# Nanobody replacements against a Bacteroidota signal transducing protein

## The starting design

The starting design is a nanobody modelled against a largely helical face of a signal transducing protein from Bacteroidota, with its CDR3 loop making most of the contact.

Target sequence, possibly a single domain of the protein: MRDWQSVFKDNREYRALIVKEVLEDLDMQPVIVNKKVSAYGFGNFEIFVAPDQVIRAIKIIKEEIKFE

Starting nanobody: QVQLQESGGGLVQAGGSLRLSCAASERISSFGALGWFRQGPGKEREFAAAIRTRGGSTYYADSVKGRFTISRDNDKNTVYLQMNSLKPDDTAVYYCAASRYPLRDIVHLPEAYSYWGQGTQVTVSS

Predicted starting complex, target first:
């Protein structure tokens, strides 16, 4: 995962999974990474994409995914 | 504002059938997935069935697979749950739910759905 960048983070796994599935549907290769501190559940789930997909992924997340 | 309205619940004998309807205030194609959840007495809400609007893939909980069929009628903005071979354990309030997003691995998670109906009671007597 060298040079892959985080394009989304949220402490709620289901939100990160929605992002992952939306990006996969558009033929991207997102990876979900659990970055929580195990003892207390602090931290986030993050979605990483390859460098050439970062700009597109950020645009899709901003424009097509609205939680709440 | 999105509204989902369930209908078709009622009292039925074990072995019987019911068809639930969920009428949406928007076109079905404006959602990525629609589904049915149920909550029995003293139990947590659980997944029953879902359909993806793109491609039409269907998903079922193991407890209903083979007995329940989810379907849709795009012209009527309605999703159906055909429930056959009903058992007393199927007694529950059934909720229609919808998500803007296409769901796959998380189609069974209530948190993935933003819109909910008020529910319709199904009671299966022995």
């Amino acid at each position: 995962m060298r040079d892959w960048q985080s394009v989304f983070k949220d402490n709620r796994e289901y939100r990160a999974l929605i992002v992952k599935e939306v990006l996969e549907d558009l033929d991207m290769q997102p990876v979900i990474v659990n970055k929580k501190v195990s003892a207390y559940g602090f931290g986030n789930f993050e979605i990483f994409v390859a460098p050439d997909q970062v700009i597109r992924a950020i645009k899709i997340i901003k424009e097509e995914i609205k939680f709440e | 504002q999105v509204q989902l309205q369930e209908s078709g619940g009622g009292l039925v004998q074990a072995g019987g059938s019911l068809r639930l309807s969920c009428a949406a205030s928007e076109r079905i194609s404006s959602f990525g997935a629609l589904g049915w959840f149920r909550q029995g007495p003293g139990k947590e809400r659980e997944f029953a069935a879902a359909i993806r609007t793109r491609g039409g893939s269907t998903y079922y909980a193991d407890s209903v697979k083979g007995r329940f069929t989810i379907s849709r009628d795009n012209d009527k903005n309605t999703v159906y749950l055909q429930m056959n071979s009903l058992k007393p354990d199927d007694t529950a309030v059934y909720y229609c739910a919808a998500s803007r997003y296409p769901l796959r691995d998380i189609v069974h998670l209530p948190e993935a759905y933003s819109y909910w109906g008020q529910g319709t009671q199904v009671t299966v007597s022995s």

All structures and binding effects here are computed predictions, not measurements. Numbering is sequential along each chain and follows no antibody scheme.

In CDR3, Tyr101, Ile106 and Glu111 rest on a largely nonpolar surface formed by target Tyr14, Leu17, Ile18, Val22 and Ile65. Binder Arg104 and Asp105, along with Arg52 of CDR2, face an acidic patch of target Glu21, Glu24 and Asp25.

Each design is made from, and compared with, the best so far, called the template.

## Design 1: p.Ile106Leu

Ile106 in CDR3, which lies against target Leu17 and Ile18, becomes leucine. The design scores below the template and is dropped. No reliable pose emerges; since the residues are isomers, side-chain shape probably matters here.

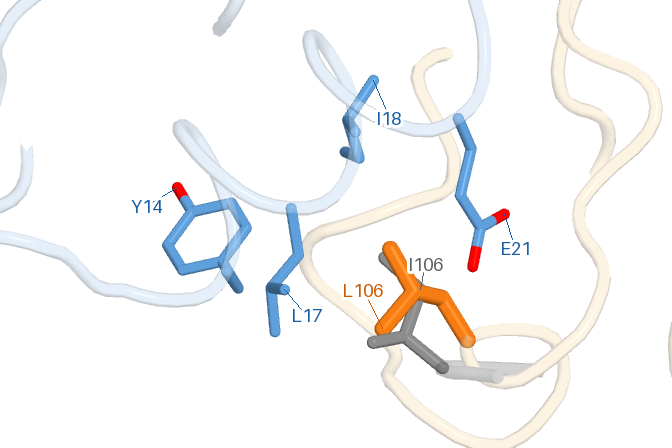
The p.Ile106Leu replacement, with the old side chain in gray, the new in orange, and target Tyr14, Leu17, Ile18 and Glu21 in blue. In every panel, a dashed line is a polar contact in that particular model; the description keeps to bonds found in a majority of the models.

## Design 2: p.Tyr101Val

Valine replaces CDR3's Tyr101, which covers target Ile18, Val22 and Ile65 and hydrogen-bonds to the backbone of target Lys66. This is predicted to diminish binding, so tyrosine stays. The nanobody's placement becomes uncertain, perhaps because valine has neither the ring's reach nor its hydroxyl.

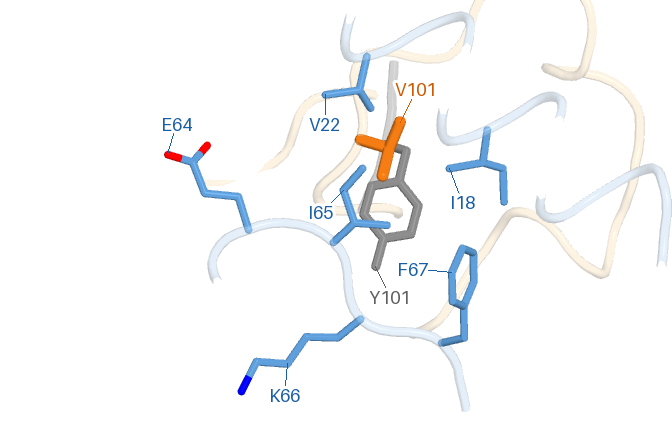
Close-up of p.Tyr101Val with target Ile18, Val22, Ile65 and Lys66.

## Design 3: p.Tyr101Leu

Leucine takes the place of binder Tyr101 over target Ile18, Val22 and Ile65. It too scores below the template and is set aside. There is no dependable pose to inspect, but hydrophobicity alone seems insufficient at this position.

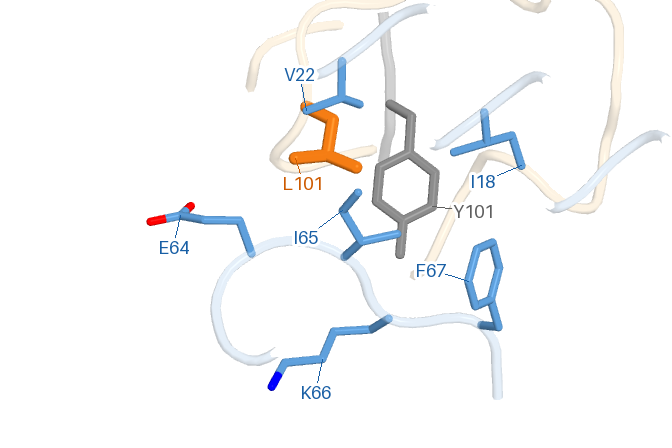
Target Ile18, Val22, Ile65 and Lys66 around p.Tyr101Leu.

## Design 4: p.Asp105Lys

Asp105 in CDR3 hydrogen-bonds through its backbone to target Glu21 while holding a like charge close to it. Lysine reverses that charge. Predicted binding is about unchanged, and the template stands. The backbone bond persists, but the lysine now lies near target Lys20, so one repulsion may simply replace another.

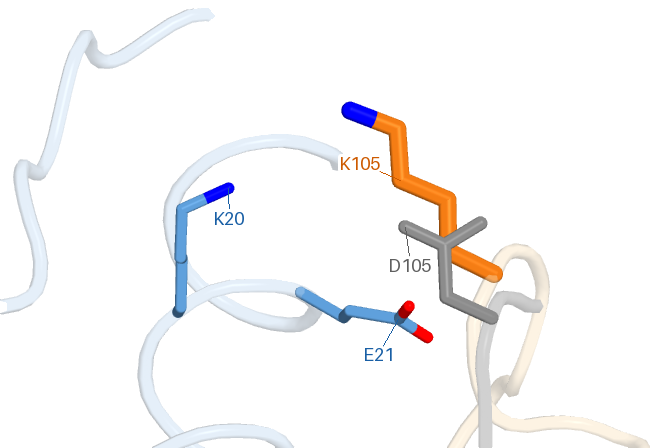
The p.Asp105Lys site with target Lys20 and Glu21.

## Design 5: p.Ile106Pro

Proline replaces binder Ile106, the neighbour of target Leu17 and Ile18. The change is predicted to diminish binding and is not kept. The complex cannot be modelled with confidence; proline restricts the backbone and removes its amide hydrogen, which may distort the loop.

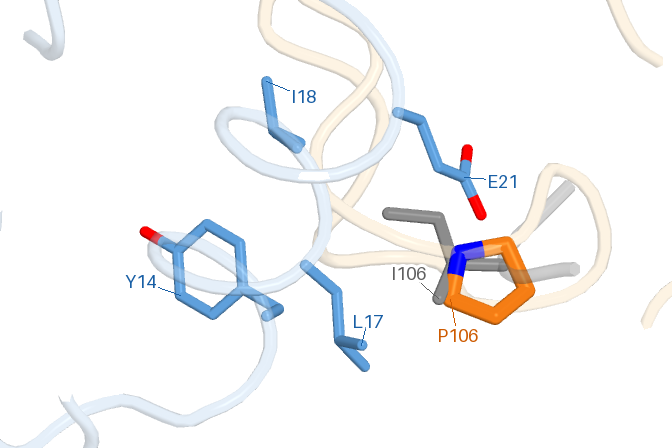
The p.Ile106Pro variant laid onto the template's pose, with target Tyr14, Leu17, Ile18 and Glu21.

## Design 6: p.Tyr101Lys

Binder Tyr101, spanning target Ile18, Val22 and Ile65, becomes lysine. The result scores below the template, which is retained. No clear binding arrangement appears, and a flexible, charged chain is plausibly a poor match for these nonpolar residues.

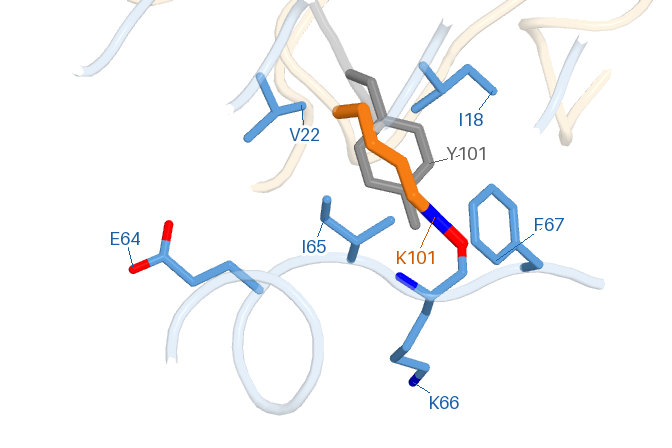
View of p.Tyr101Lys with target Ile18, Val22, Glu64, Ile65 and Lys66.

## Design 7: p.Tyr101Asp

Aspartate stands in for binder Tyr101, which reaches across the same nonpolar patch to the backbone of target Lys66. Binding is predicted to diminish, and the replacement is discarded. The pose is unresolved. A short carboxylate is probably costly to bury and cannot normally donate a hydrogen bond as tyrosine can.

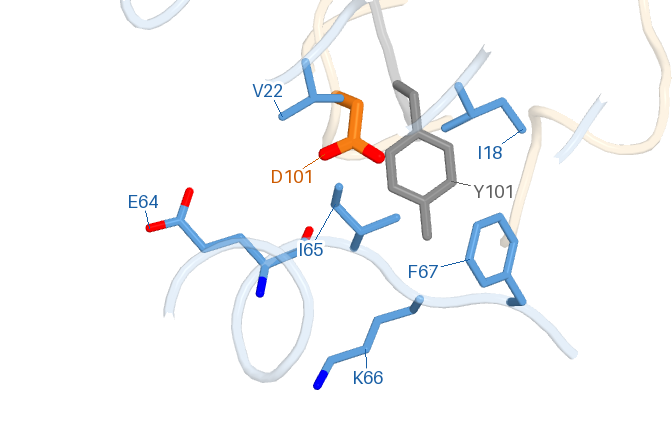
The p.Tyr101Asp replacement beside target Ile18, Val22, Ile65 and Lys66.

## Design 8: p.Arg104Lys

Lysine replaces Arg104 of CDR3, which forms a salt bridge with target Glu24 and a backbone hydrogen bond to target Glu21. The design scores above the template and takes its place.

Lys104 keeps the backbone bond but loses the salt bridge. Elsewhere, Arg54 of CDR2 gains a salt bridge with target Asp25, and binder Pro102 settles against that same aspartate. The benefit may therefore be indirect, with the loops seating better on the acidic patch.

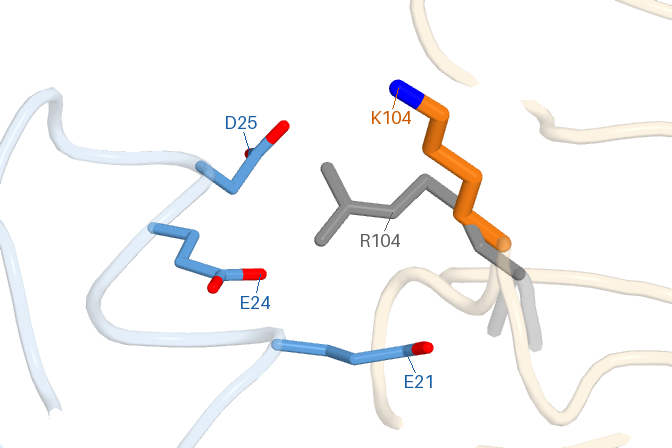
Target Glu21, Glu24 and Asp25 around p.Arg104Lys.

## Design 9: p.Ala112Val

Ala112 in CDR3, which only grazes target Ile18, becomes valine. This is predicted to boost binding greatly, and Val112 joins Lys104 in the template. Valine packs against Ile18, its extra methyl groups likely filling space that alanine leaves open.

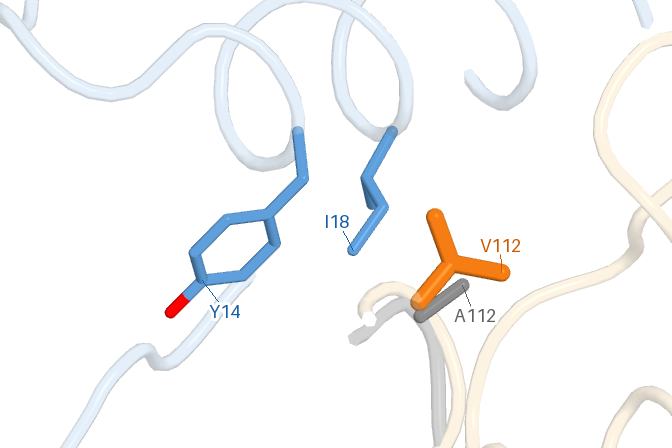
Close-up of p.Ala112Val with target Tyr14 and Ile18.

## Design 10: p.Arg52Leu

In CDR2, leucine replaces Arg52, a salt-bridge partner of target Asp25. The design scores below the template, so arginine remains. Leucine finds no lasting contact with the target, suggesting that the charge pair is useful even with binder Arg54 nearby.

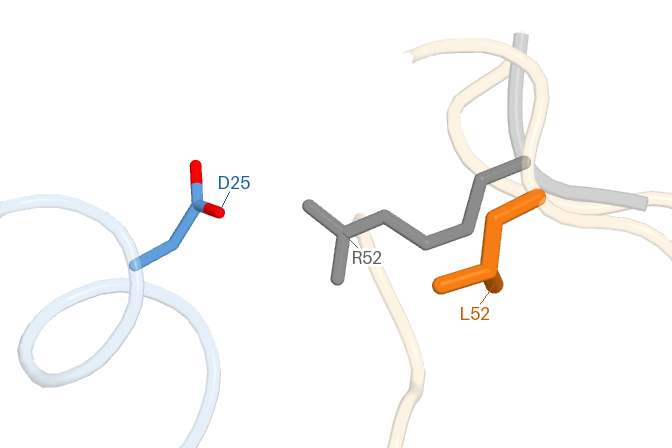
The p.Arg52Leu site with target Asp25.

## Design 11: p.Ile106Val

Binder Ile106, now touching target Leu17, Ile18 and Glu21, is shortened to valine. The replacement is predicted to diminish binding and is dropped. Valine still meets Leu17 and Glu21 and adds a backbone hydrogen bond to the latter, but it no longer reaches Ile18. Its side chain apparently offers nothing to offset that loss.

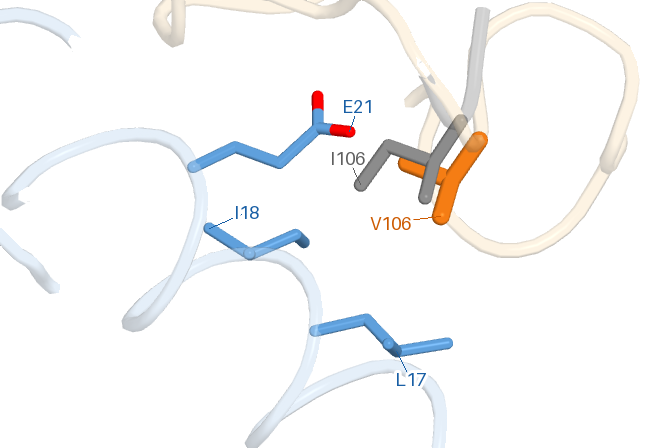
View of p.Ile106Val with target Leu17, Ile18 and Glu21.

## Design 12: p.Val112Gln

Glutamine replaces binder Val112, which sits against target Ile18. This design scores far below the template, and valine stays. No trustworthy pose remains; a longer, polar side chain probably fits poorly where a compact nonpolar one nestles.

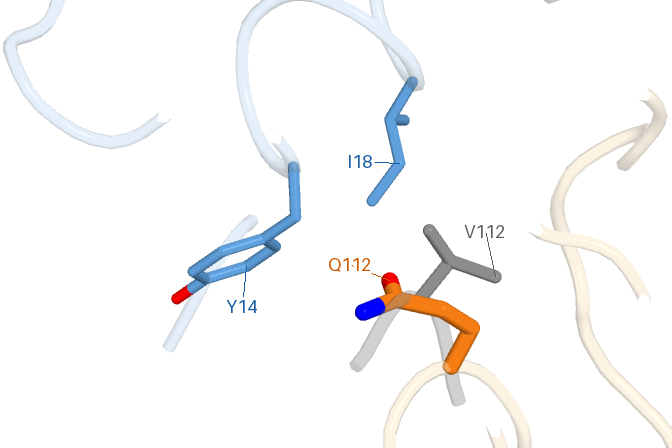
Target Tyr14 and Ile18 beside p.Val112Gln.

## Design 13: p.Ile106Asn

Binder Ile106, in contact with target Leu17, Ile18 and Glu21, becomes asparagine. The design scores about level with the template, which keeps isoleucine. Like valine at this position, asparagine loses Ile18, retains the other packing and bonds to Glu21 through its backbone. Its side chain also hydrogen-bonds to Glu21, which may compensate for the lost packing.

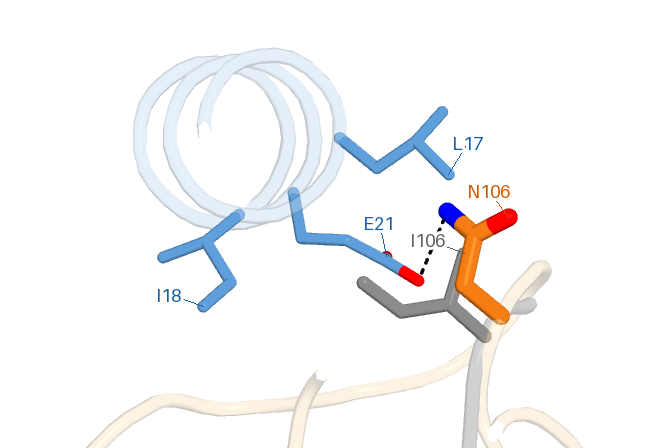
The p.Ile106Asn replacement with target Leu17, Ile18 and Glu21.

## Design 14: p.Leu109Phe

Phenylalanine replaces CDR3's Leu109, which just brushes target Leu17. Binding is predicted to diminish, leaving the template as it is. Despite its size, the ring makes no consistent target contact, perhaps because it is too broad and rigid to approach Leu17.

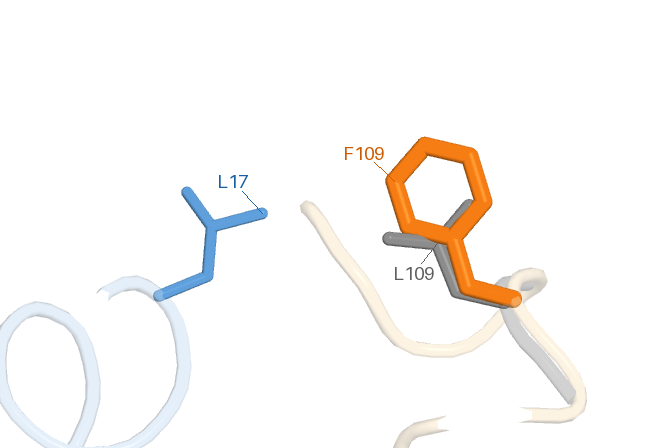
Close-up of p.Leu109Phe with target Leu17.

## Design 15: p.Tyr101Gly

Glycine removes the side chain of binder Tyr101, which engages target Ile18, Val22, Ile65 and the Lys66 backbone. The change is predicted to diminish binding sharply and is rejected. The nanobody has no well-defined placement, likely reflecting both an uncovered nonpolar patch and a looser loop.

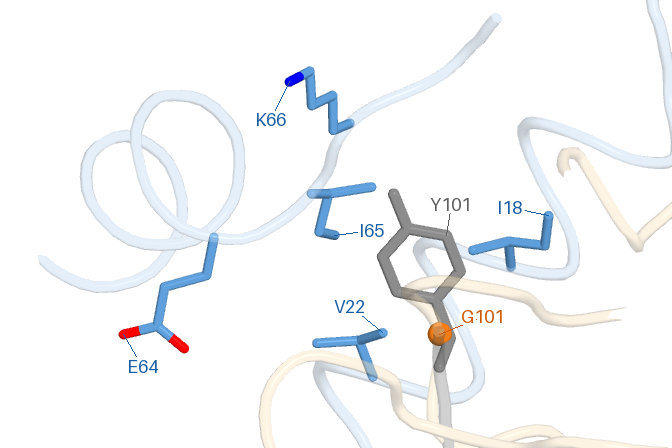
Target Ile18, Val22, Ile65 and Lys66 around p.Tyr101Gly.

## Design 16: p.Leu109Met

Binder Leu109, in marginal contact with target Leu17, becomes methionine. The design scores above the template and is carried forward. Methionine packs against Leu17, its unbranched, flexible chain presumably reaching a surface that leucine and phenylalanine fit less well.

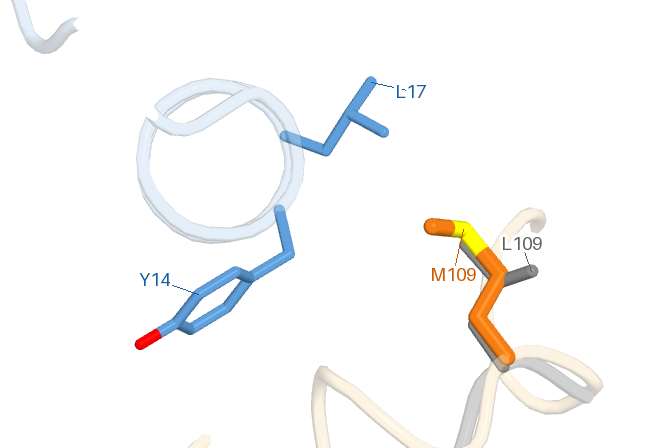
The p.Leu109Met site with target Tyr14 and Leu17.

## Design 17: p.Asp105Glu

Glutamate replaces binder Asp105, which bonds through its backbone to target Glu21 and now lies near the like charges of target Glu21 and Glu24. Predicted binding holds roughly steady, so the template keeps aspartate.

The backbone bond survives, the charge is no longer close to Glu24, and binder Ile106 gains a backbone hydrogen bond to Glu21. The like charge beside Glu21 remains, though the contacts do not fully explain the flat result.

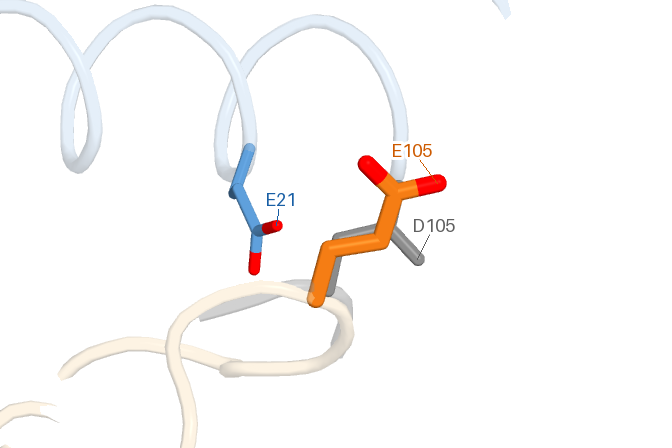
View of p.Asp105Glu with target Glu21.

## The final design

The best design combines p.Arg104Lys, p.Leu109Met and p.Ala112Val. It scores far above the starting nanobody, and its interface is predicted with moderate confidence.

Final nanobody: QVQLQESGGGLVQAGGSLRLSCAASERISSFGALGWFRQGPGKEREFAAAIRTRGGSTYYADSVKGRFTISRDNDKNTVYLQMNSLKPDDTAVYYCAASRYPLKDIVHMPEVYSYWGQGTQVTVSS

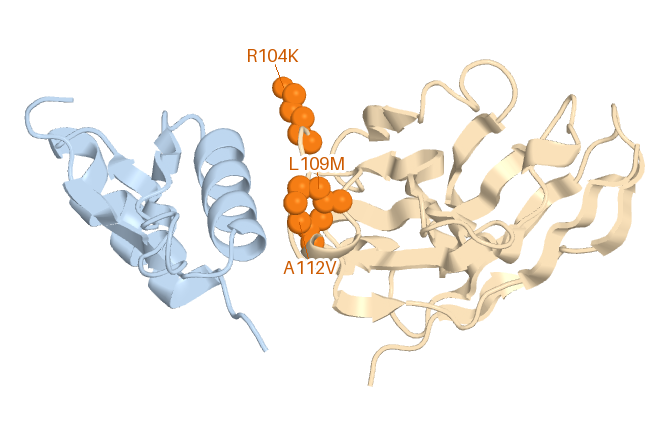
The whole final complex, with the target in pale blue, the binder in pale orange, and the side chains from p.Arg104Lys, p.Leu109Met and p.Ala112Val as orange spheres.

## What this target wants from a binder

The predictions favor closely fitted CDR3 side chains over the target's nonpolar surface. Binder position 101 prefers tyrosine to every alternative tried, probably for its broad ring and its hydrogen bond to the target backbone. Compact, nonpolar valine at 112, against target Ile18, brings the largest predicted gain, and flexible methionine at 109 adds packing on target Leu17. Binder position 106 suits isoleucine, although asparagine, bonding to target Glu21, does about as well.

At the acidic patch, the predictions favor keeping binder Arg52 paired with target Asp25. They also favor lysine at binder position 104, which comes with Arg54 and Pro102 engaging that aspartate. Binder position 105 bonds through its backbone and tolerates either charge.

The binder replacements to avoid, on these predictions, are aliphatic or charged residues or glycine at 101; leucine, valine or proline at 106; phenylalanine at 109; glutamine at 112; and leucine at 52.